# Mutations in a nanobody designed against a molybdopterin synthase sulfur carrier subunit

A loop phenylalanine, with an aspartate on one side and a glycine and an arginine on the other, marked the site addressed by this nanobody. The target was the molybdopterin synthase sulfur carrier subunit from Acidobacteriota. All structures and binding outcomes described here were computed rather than measured.

Target sequence: MRVTVQFFARLRELAGCSSWTCEIADGATVADVWQAAEQQFPAIAAMAGRVSCAVNADFGRMNAVVHDGDEVAFLPPVSGGSATERD

Starting nanobody (VHH, 123 residues): QLQLQESGPGLVKPSETLSLTCTVSGGSISSGSSLWGWIRQPPGKGLEWIGHIFSDGSTNYNPSLENRVTISVDTSKNQFSLKLSSVTAADTAVYYCARLKIDLRRQEADYVRGQGTLVTVSS

A model of the two together, with the target as the first chain:
């Protein structure tokens, strides 16, 4: 299945892009998507364990199951980003 | 227009519990697409994330504070709160409540933050 990964704030800088199409196994979780993103963009590992995630604009937990066509967003903690002030 | 307002005592004695409330107006705390959080800025230092609460009541806390922090929500009053126990002078800071929401179409994270309230921990 395919999901669209969106990176915000510091994560956008570390990944070098704002979005990325991720191919992943059916039944994958947000955590599995994060691991795939770490493999593609190793620099984001600096933020591991400190990110917030959302699926289709709804904030949730890393163990949430994702589905084909979902948009998975990763953001630094509330205090760690300035993206909302610029975006 | 969404607005957040912190309230609570500005002075707390060491070893006691710091207790703050954030009143949300212009939007619903139970809407499901937002994170509601607390951050602080000690004098002369950067912002430090304290924690946040999801609309379903689950929480995520800064590991350095997690054994002293409770964040809770009162949907009937459209408020959420912070309790920080066993405070010391190191907990003196400006405390802000905040909401994070994502607009995926514009690839924007939308942050709204209160004005902040100074809490001093002093004998």
């Amino acid at each position: 299945m395919r999901v669209t990964v969106q990176f915000f704030a510091r994560l956008r800088e570390l990944a070098g892009c704002s979005s990325w199409t991720c191919e992943i196994a059916d039944g994958a979780t947000v955590a599995d998507v994060w691991q795939a993103a770490e493999q593609q963009f190793p620099a984001i590992a600096a933020m591991a364990g400190r990110v917030s995630c959302a699926v289709n604009a709804d904030f949730g937990r890393m163990n949430a199951v994702v589905h084909d066509g979902d948009e998975v967003a990763f953001l630094p903690p509330v205090s760690g980003g300035s993206a909302t002030e610029r975006d | 227009q969404l607005q957040l307002q912190e309230s609570g005592p500005g002075l707390v004695k060491p070893s006691e519990t710091l207790s703050l409330t954030c009143t949300v107006s212009g939007g619903s705390i139970s809407s499901g697409s937002s994170l509601w959080g607390w951050i602080r800025q000690p004098p002369g230092k950067g912002l430090e994330w304290i924690g946040h609460i999801f609309s379903d009541g689950s929480t995520n806390y800064n590991p350095s504070l997690e054994n002293r922090v409770t964040i809770s929500v009162d949907t009937s009053k459209n408020q959420f709160s912070l309790k920080l126990s066993s405070v010391t002078a190191a907990d003196t800071a400006v405390y802000y409540c905040a909401r994070l929401k994502i607009d995926l179409r514009r690839q924007e994270a939308d942050y709204v933050r209160g004005q902040g309230t100074l809490v001093t921990v002093s004998s």

Residues were numbered sequentially along each chain, not by an antibody scheme. In the starting model, that phenylalanine, target Phe59, met all three binding loops of the nanobody, through Leu35 (CDR1), Phe54 (CDR2), and Leu100 and Ile102 (CDR3). CDR3 also reached target Phe8 and Leu75, as well as Thr84 in the target's C-terminal tail. Each round mutated the best design so far.

## Round 1: S33T

When S33T was introduced into the starting design, predicted binding was essentially unchanged. Serine and threonine at this CDR1 position both only grazed target Ala57, Asp58 and Phe59, so the added methyl group apparently had little to engage. Ser33 was retained.

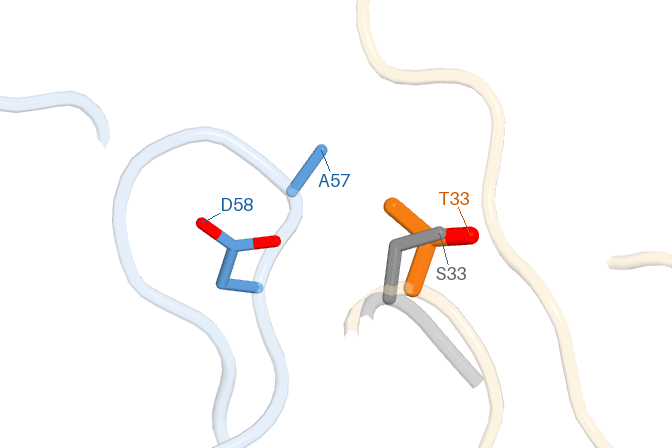
S33T is shown with the old side chain in gray, the new one in orange, and target Ala57 and Asp58 in blue. Throughout, dashed lines are the polar contacts of just the one model drawn; the discussion ignores those that don't recur across predictions.

## Round 2: D110Y

According to the prediction, D110Y made the binder better at holding the target, and it was carried forward. In CDR3, Asp110 had scarcely reached target Thr84, whereas Tyr110 lay against target Arg86. An aromatic ring offers a broad face to an arginine side chain, which may explain the gain. Salt bridges also appeared from binder Asp56 to target Arg61 and from binder Asp103 to target Arg86, while binder Ile39 and Leu100 lost some packing.

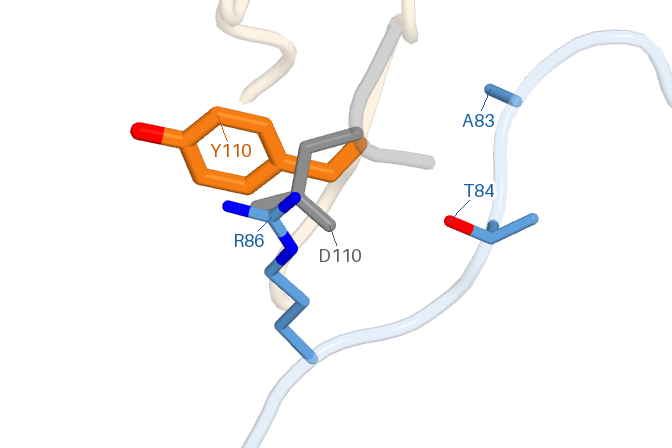
D110Y is shown with target Ala83, Thr84 and Arg86.

## Round 3: S33H/R106W/V112Q

Our model estimated that S33H/R106W/V112Q greatly diminished binding, and the set was discarded. Binder Ser33 and Val112 had been marginal to the interface, and Arg106 in CDR3 had sat near the like charge of target Arg86. The variant could not be placed reliably on the target. The earlier contacts did not explain so large a loss, and no single mutation could be blamed.

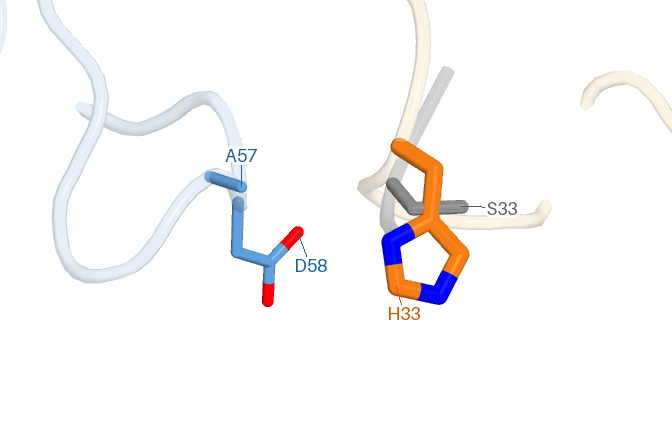
S33H is shown with target Ala57 and Asp58.

## Round 4: A109V

Against the target, the A109V variant was predicted to perform better than the best design so far, and it took that place. Like alanine, Val109 in CDR3 contacted target Ala83 and shared a main-chain hydrogen bond with target Thr84, but it also reached target Phe59 and Leu75. The branched side chain probably covered this nonpolar surface more fully, although binder Leu100 and Ile102 gave up some contact with it.

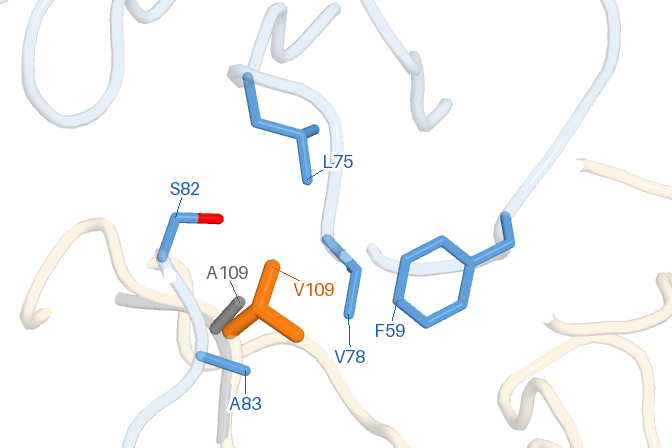
A109V is shown with target Phe59, Leu75, Val78, Ser82 and Ala83.

## Round 5: L104E

With L104E applied to the binder, computed binding stayed flat. Leu104 in CDR3 had rested against target Ala57 and Glu71. Glutamate kept the Ala57 contact but brought its negative charge near Glu71, and binder Gln107 lost its hydrogen bond to target Arg12. The contacts did not reveal why these changes were tolerated. Leu104 was retained.

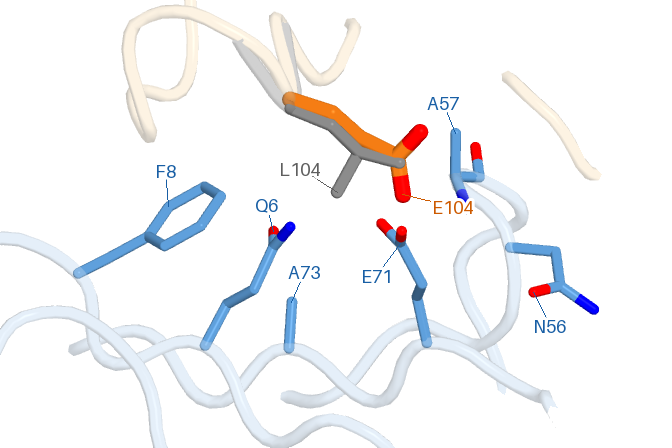
L104E is shown with target Asn56, Ala57 and Glu71.

## Round 6: Y110G

When Y110G was introduced into the best design so far, predicted binding was severely weakened. Glycine removed the ring that had lain against target Arg86, and no dependable binding arrangement emerged. Both the lost packing and a more flexible CDR3 backbone could have contributed. Tyr110 was kept.

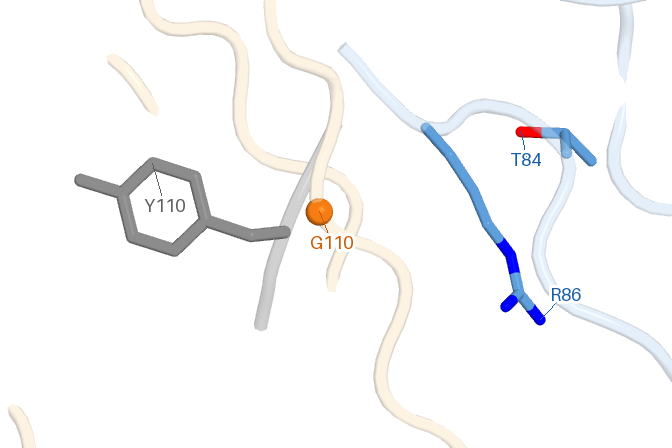
Y110G is shown with target Thr84 and Arg86.

## Round 7: Y111S

According to the prediction, Y111S made the binder far worse at holding the target, and it was dropped. Tyr111 in CDR3 had stretched along target Ala83, Thr84 and Glu85, with its backbone hydrogen-bonded to that of target Thr84 and Arg86. With serine, the binder's placement became uncertain. Because serine can form the same backbone bonds, the ring was probably needed to support this pairing with the tail.

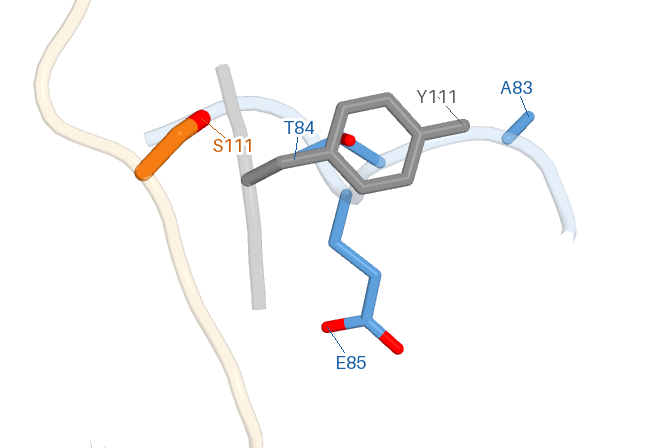
Y111S is shown with target Ala83, Thr84 and Glu85.

## Round 8: L35P/Y111L

Our model estimated that L35P/Y111L sharply diminished binding, and neither mutation was kept. Binder Leu35 had contacted target Phe59, and binder Tyr111 the tail, so separate parts of the interface changed at once. No trustworthy complex was obtained. Proline may have distorted CDR1, or leucine may have substituted poorly for the flat ring, but the effects could not be separated.

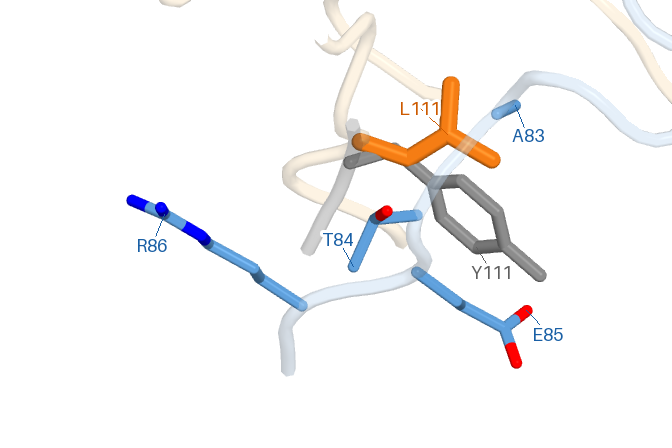
Y111L is shown with target Ala83, Thr84, Glu85 and Arg86.

## Round 9: L104Y

Against the target, the L104Y variant was predicted to perform worse than the best design so far, and it was set aside. Tyrosine traded leucine's contact with target Glu71 for contacts with target Gln6, Phe8 and Ala73, and hydrogen-bonded to the backbone of target Ala57. This broader footprint did not account for the decline, although the bulky ring may have been costly to accommodate.

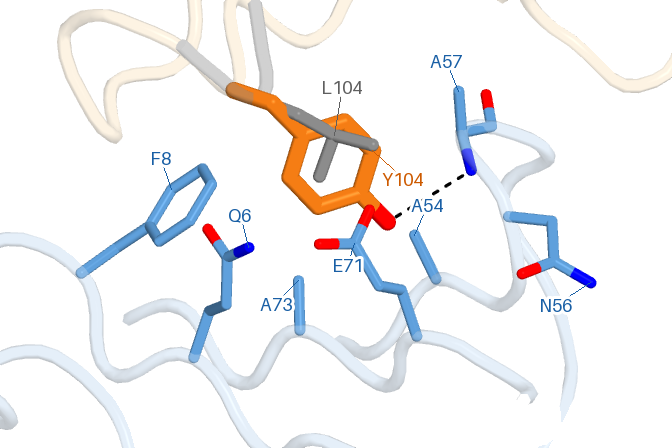
L104Y is shown with target Gln6, Phe8, Ala57, Glu71 and Ala73.

## Round 10: Q107H

Once Q107H was applied, computed binding went down. Gln107 in CDR3 had touched target Phe8 and hydrogen-bonded to target Arg12 and the backbone of target Ser18. Histidine stayed on Phe8 but bonded to target Gln6 instead, and binder Gly32 lost its main-chain bond to target Phe59. A flexible amide probably suited these polar partners better than a rigid ring. Gln107 was retained.

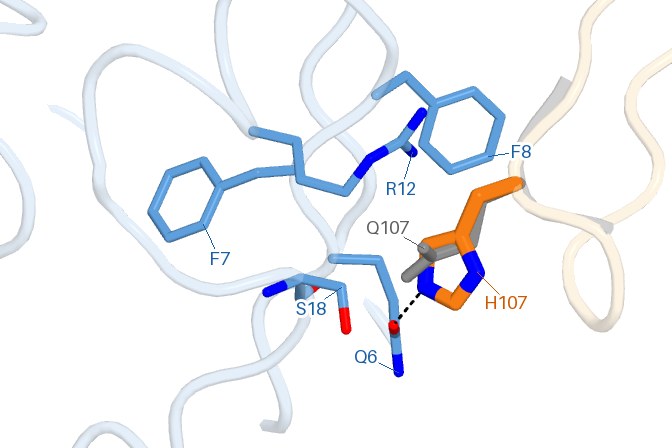
Q107H is shown with target Gln6, Phe8, Arg12 and Ser18.

## Round 11: V112L

When V112L was introduced, predicted binding was left about the same. Either residue at this CDR3 position only brushed target Arg86 and Asp87, suggesting that the extra length found little use. Binder Glu108 gained contact with target Arg86 without evident benefit, and Val112 stayed.

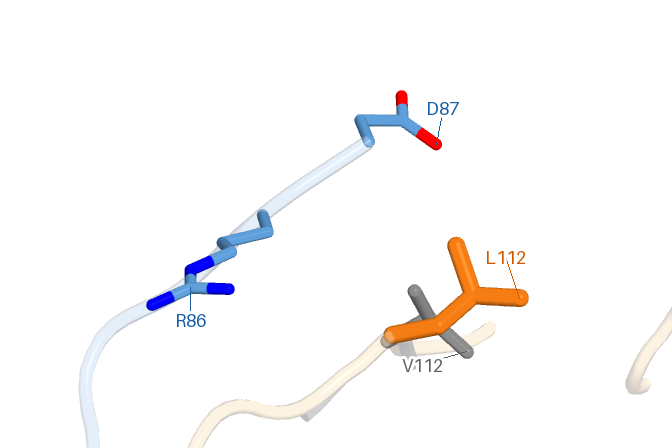
V112L is shown with target Arg86 and Asp87.

## Round 12: G32P/N60L

According to the prediction, G32P/N60L improved the binder's hold on the target, and both mutations were carried forward. Pro32 in CDR1 preserved glycine's main-chain hydrogen bond with target Phe59 and added packing against target Asp58. In CDR2, Leu60 made only glancing contact with target Ser52, as asparagine had. Proline may have helped by stiffening its loop, but neither mutation was tested alone.

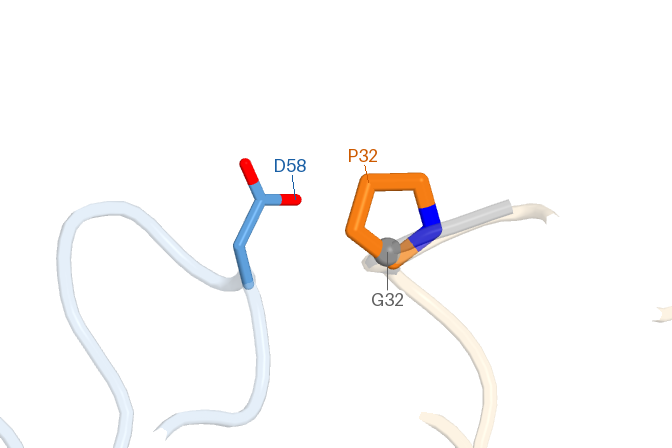
G32P is shown with target Asp58.

## Round 13: S58Q

Our model estimated that S58Q did not appreciably change binding, and it was not adopted in this round. Ser58 in CDR2 had hydrogen-bonded to target Arg61, whereas the longer glutamine lay against that residue. One interaction seemed to have replaced another of similar value.

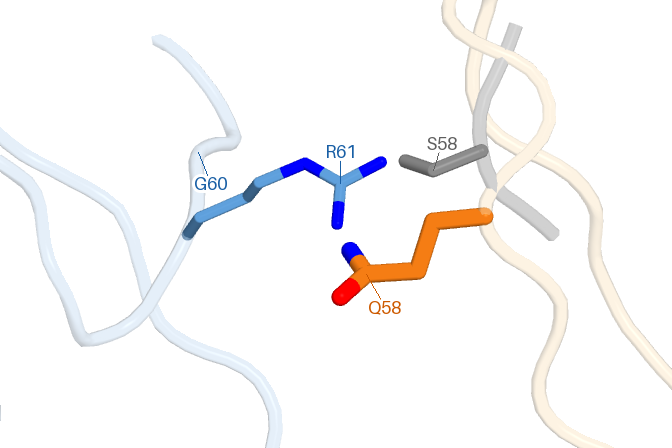
S58Q is shown with target Gly60 and Arg61.

## Round 14: S58Q/Y110T

Against the target, the S58Q/Y110T variant was predicted to perform far worse than the best design so far, and it was rejected. Binder Gln58 again rested on target Arg61. Binder Thr110 still touched target Arg86, but binder Asp103 lost both its packing and its salt bridge with that arginine. Since S58Q alone had been neutral, Y110T was the likely cause, perhaps because a small side chain could not hold Arg86 in position.

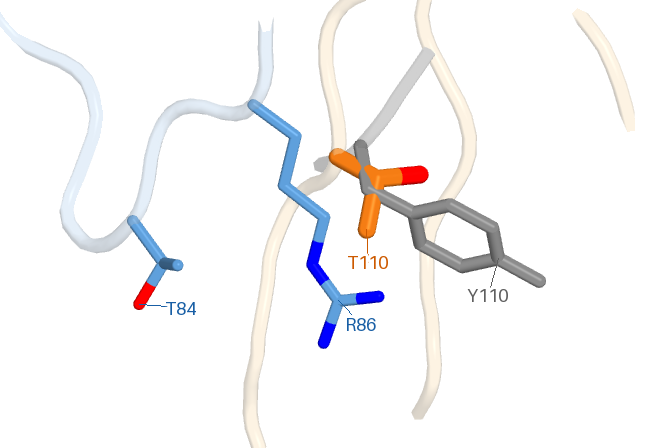
Y110T is shown with target Thr84 and Arg86.

## Round 15: F54L/S58Q/K101R

With F54L/S58Q/K101R applied, computed binding went up, and all three mutations were carried forward. In CDR2, Leu54 kept phenylalanine's contact with target Phe59 and added target Gly60, while Gln58 lay against target Arg61 and hydrogen-bonded to the Gly60 backbone. Arg101 in CDR3, like lysine, hardly met target Phe59. Elsewhere, binder Leu60 gained contact with target Pro77, and binder Glu108 a hydrogen bond to target Thr84. The smaller leucine may have let CDR2 settle closer, but the gain could be assigned only to the set.

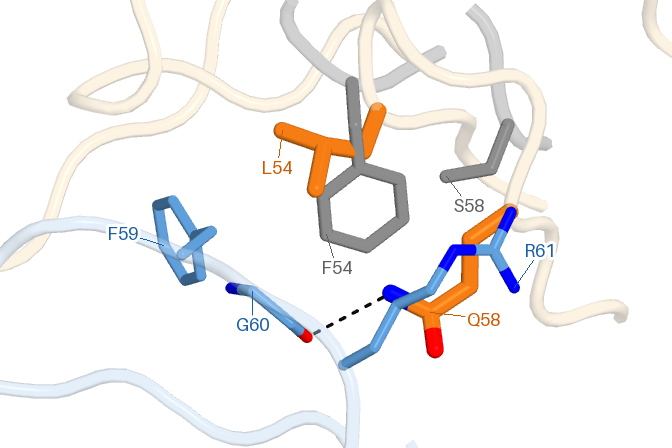
F54L and S58Q are shown with target Phe59, Gly60 and Arg61.

## Round 16: L60T

When L60T was introduced into the best design so far, predicted binding was essentially unchanged. Binder Leu60 had covered target Arg50, Val51 and Pro77, whereas threonine merely skimmed target Ser52. Either that packing was worth little, or other changes offset its loss, such as a restored hydrogen bond from binder Gln107 to target Arg12. Leu60 was retained.

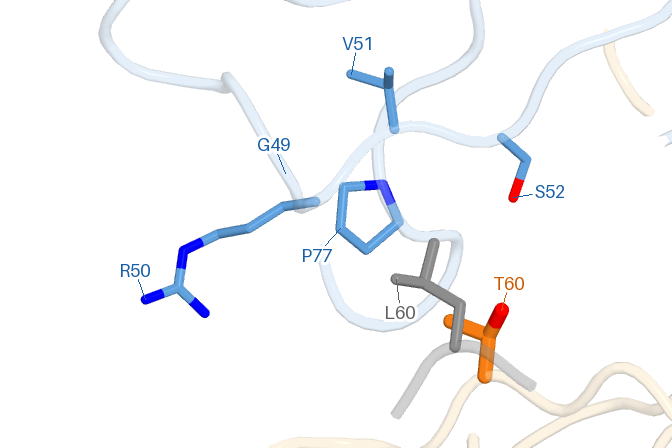
L60T is shown with target Arg50, Val51, Ser52 and Pro77.

## Round 17: P32G/Y110D

According to the prediction, P32G/Y110D made the binder much worse at holding the target, and these reversions were discarded. Binder Gly32 kept the backbone bond to target Phe59 but lacked proline's contact with target Asp58. Binder Asp110 found no stable partner, despite a charge complementary to target Arg86. The result agreed with the earlier preference for Tyr110, although losing the proline may also have contributed.

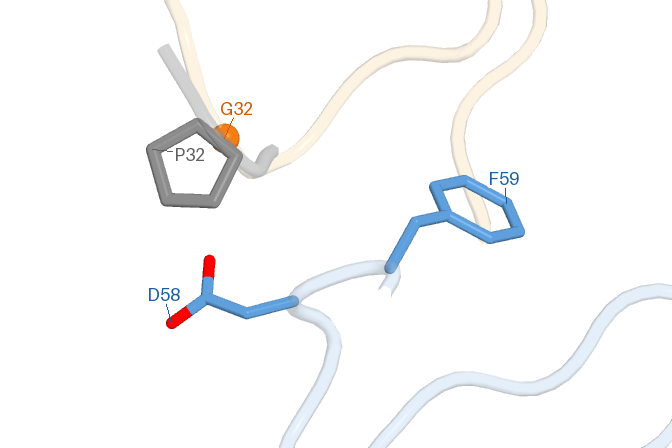
P32G is shown with target Asp58 and Phe59.

## Round 18: S33H/R101S/E108Y

Our model estimated that S33H/R101S/E108Y diminished binding, and the set was not kept. Unlike serine, binder His33 hydrogen-bonded to target Asp58 and the backbone of target Ala57, while binder position 101 remained peripheral. In CDR3, Glu108 had formed a hydrogen bond with target Thr84 and a salt bridge with target Arg86, but tyrosine only grazed target Phe8. Losing these links to the tail plausibly outweighed the new bonds, though no mutation was isolated.

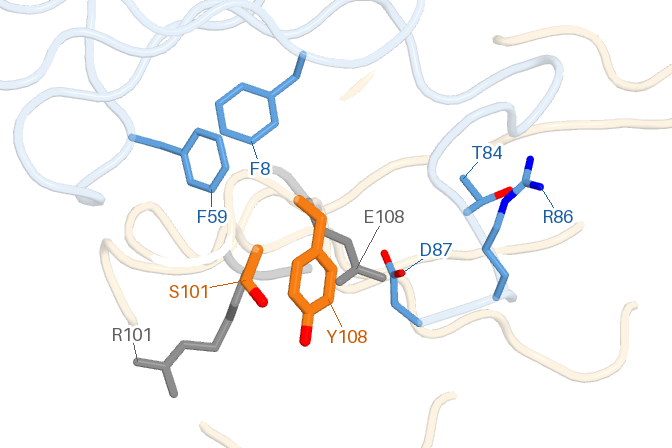
E108Y and R101S are shown with target Phe8, Phe59, Thr84 and Arg86.

## Round 19: V109L

Against the target, the V109L variant was predicted to outperform the best design so far, and it was adopted. Leucine met the same target residues that valine had by this stage, Phe8, Leu75 and Ala83, and kept the main-chain bond with target Thr84. Binder Pro63 gained contact with target Pro77, while some packing elsewhere was lost. With its partners unchanged, the longer side chain presumably filled the same hydrophobic space more snugly.

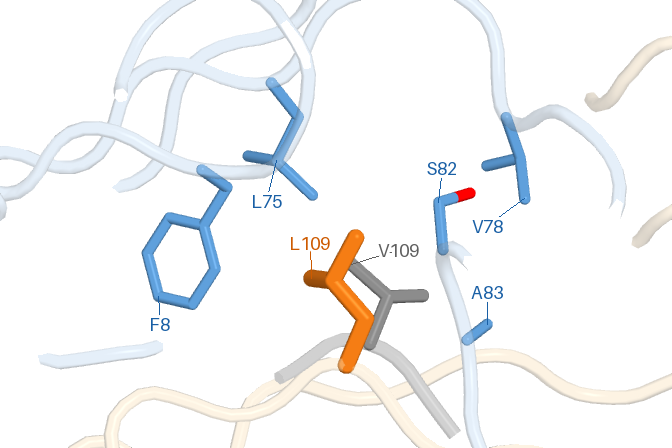
V109L is shown with target Phe8, Leu75, Val78 and Ala83.

## Final design: G32P/F54L/S58Q/N60L/K101R/A109L/D110Y

The design from round 19 was the best overall. It was predicted to bind far better than the starting nanobody, and its interface was modelled with confidence.

Final sequence: QLQLQESGPGLVKPSETLSLTCTVSGGSISSPSSLWGWIRQPPGKGLEWIGHILSDGQTLYNPSLENRVTISVDTSKNQFSLKLSSVTAADTAVYYCARLRIDLRRQELYYVRGQGTLVTVSS

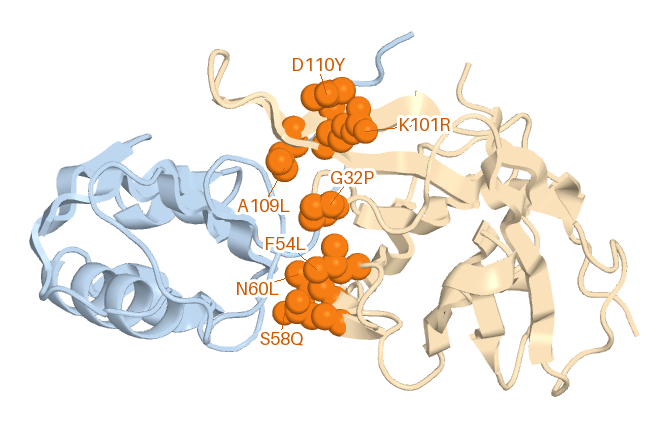
The whole final complex is shown with the target in pale blue, the binder in pale orange, and side chains that differ from the start as orange spheres.

## What the target wanted from a binder

The predictions chiefly favored a CDR3 that paired backbone to backbone with the target's tail. They preferred tyrosine at binder position 110, against target Arg86, and at position 111, along target Ala83 to Glu85. Binder position 109 called for a sizeable aliphatic side chain facing target Phe8, Leu75 and Ala83, with leucine ahead of valine and valine ahead of alanine. In the final model, binder Asp103 and Glu108 complemented the charge of target Arg86, and binder Arg113 that of target Glu85, although these pairs were not tested individually.

Around target Phe59, the favored design placed nonpolar binder residues Pro32, Leu35, Leu54 and Ile102, with binder Asp56 and Gln58 engaging target Arg61 nearby. The gains in this region came from combined mutations, so individual preferences were less certain. Binder positions 33, 60 and 112 tolerated the single substitutions tried.

The predictions argued most strongly against replacing binder Tyr110 or Tyr111 with small residues, and also against tyrosine at position 104 and histidine in place of Gln107. Additional contacts alone did not ensure better predicted binding.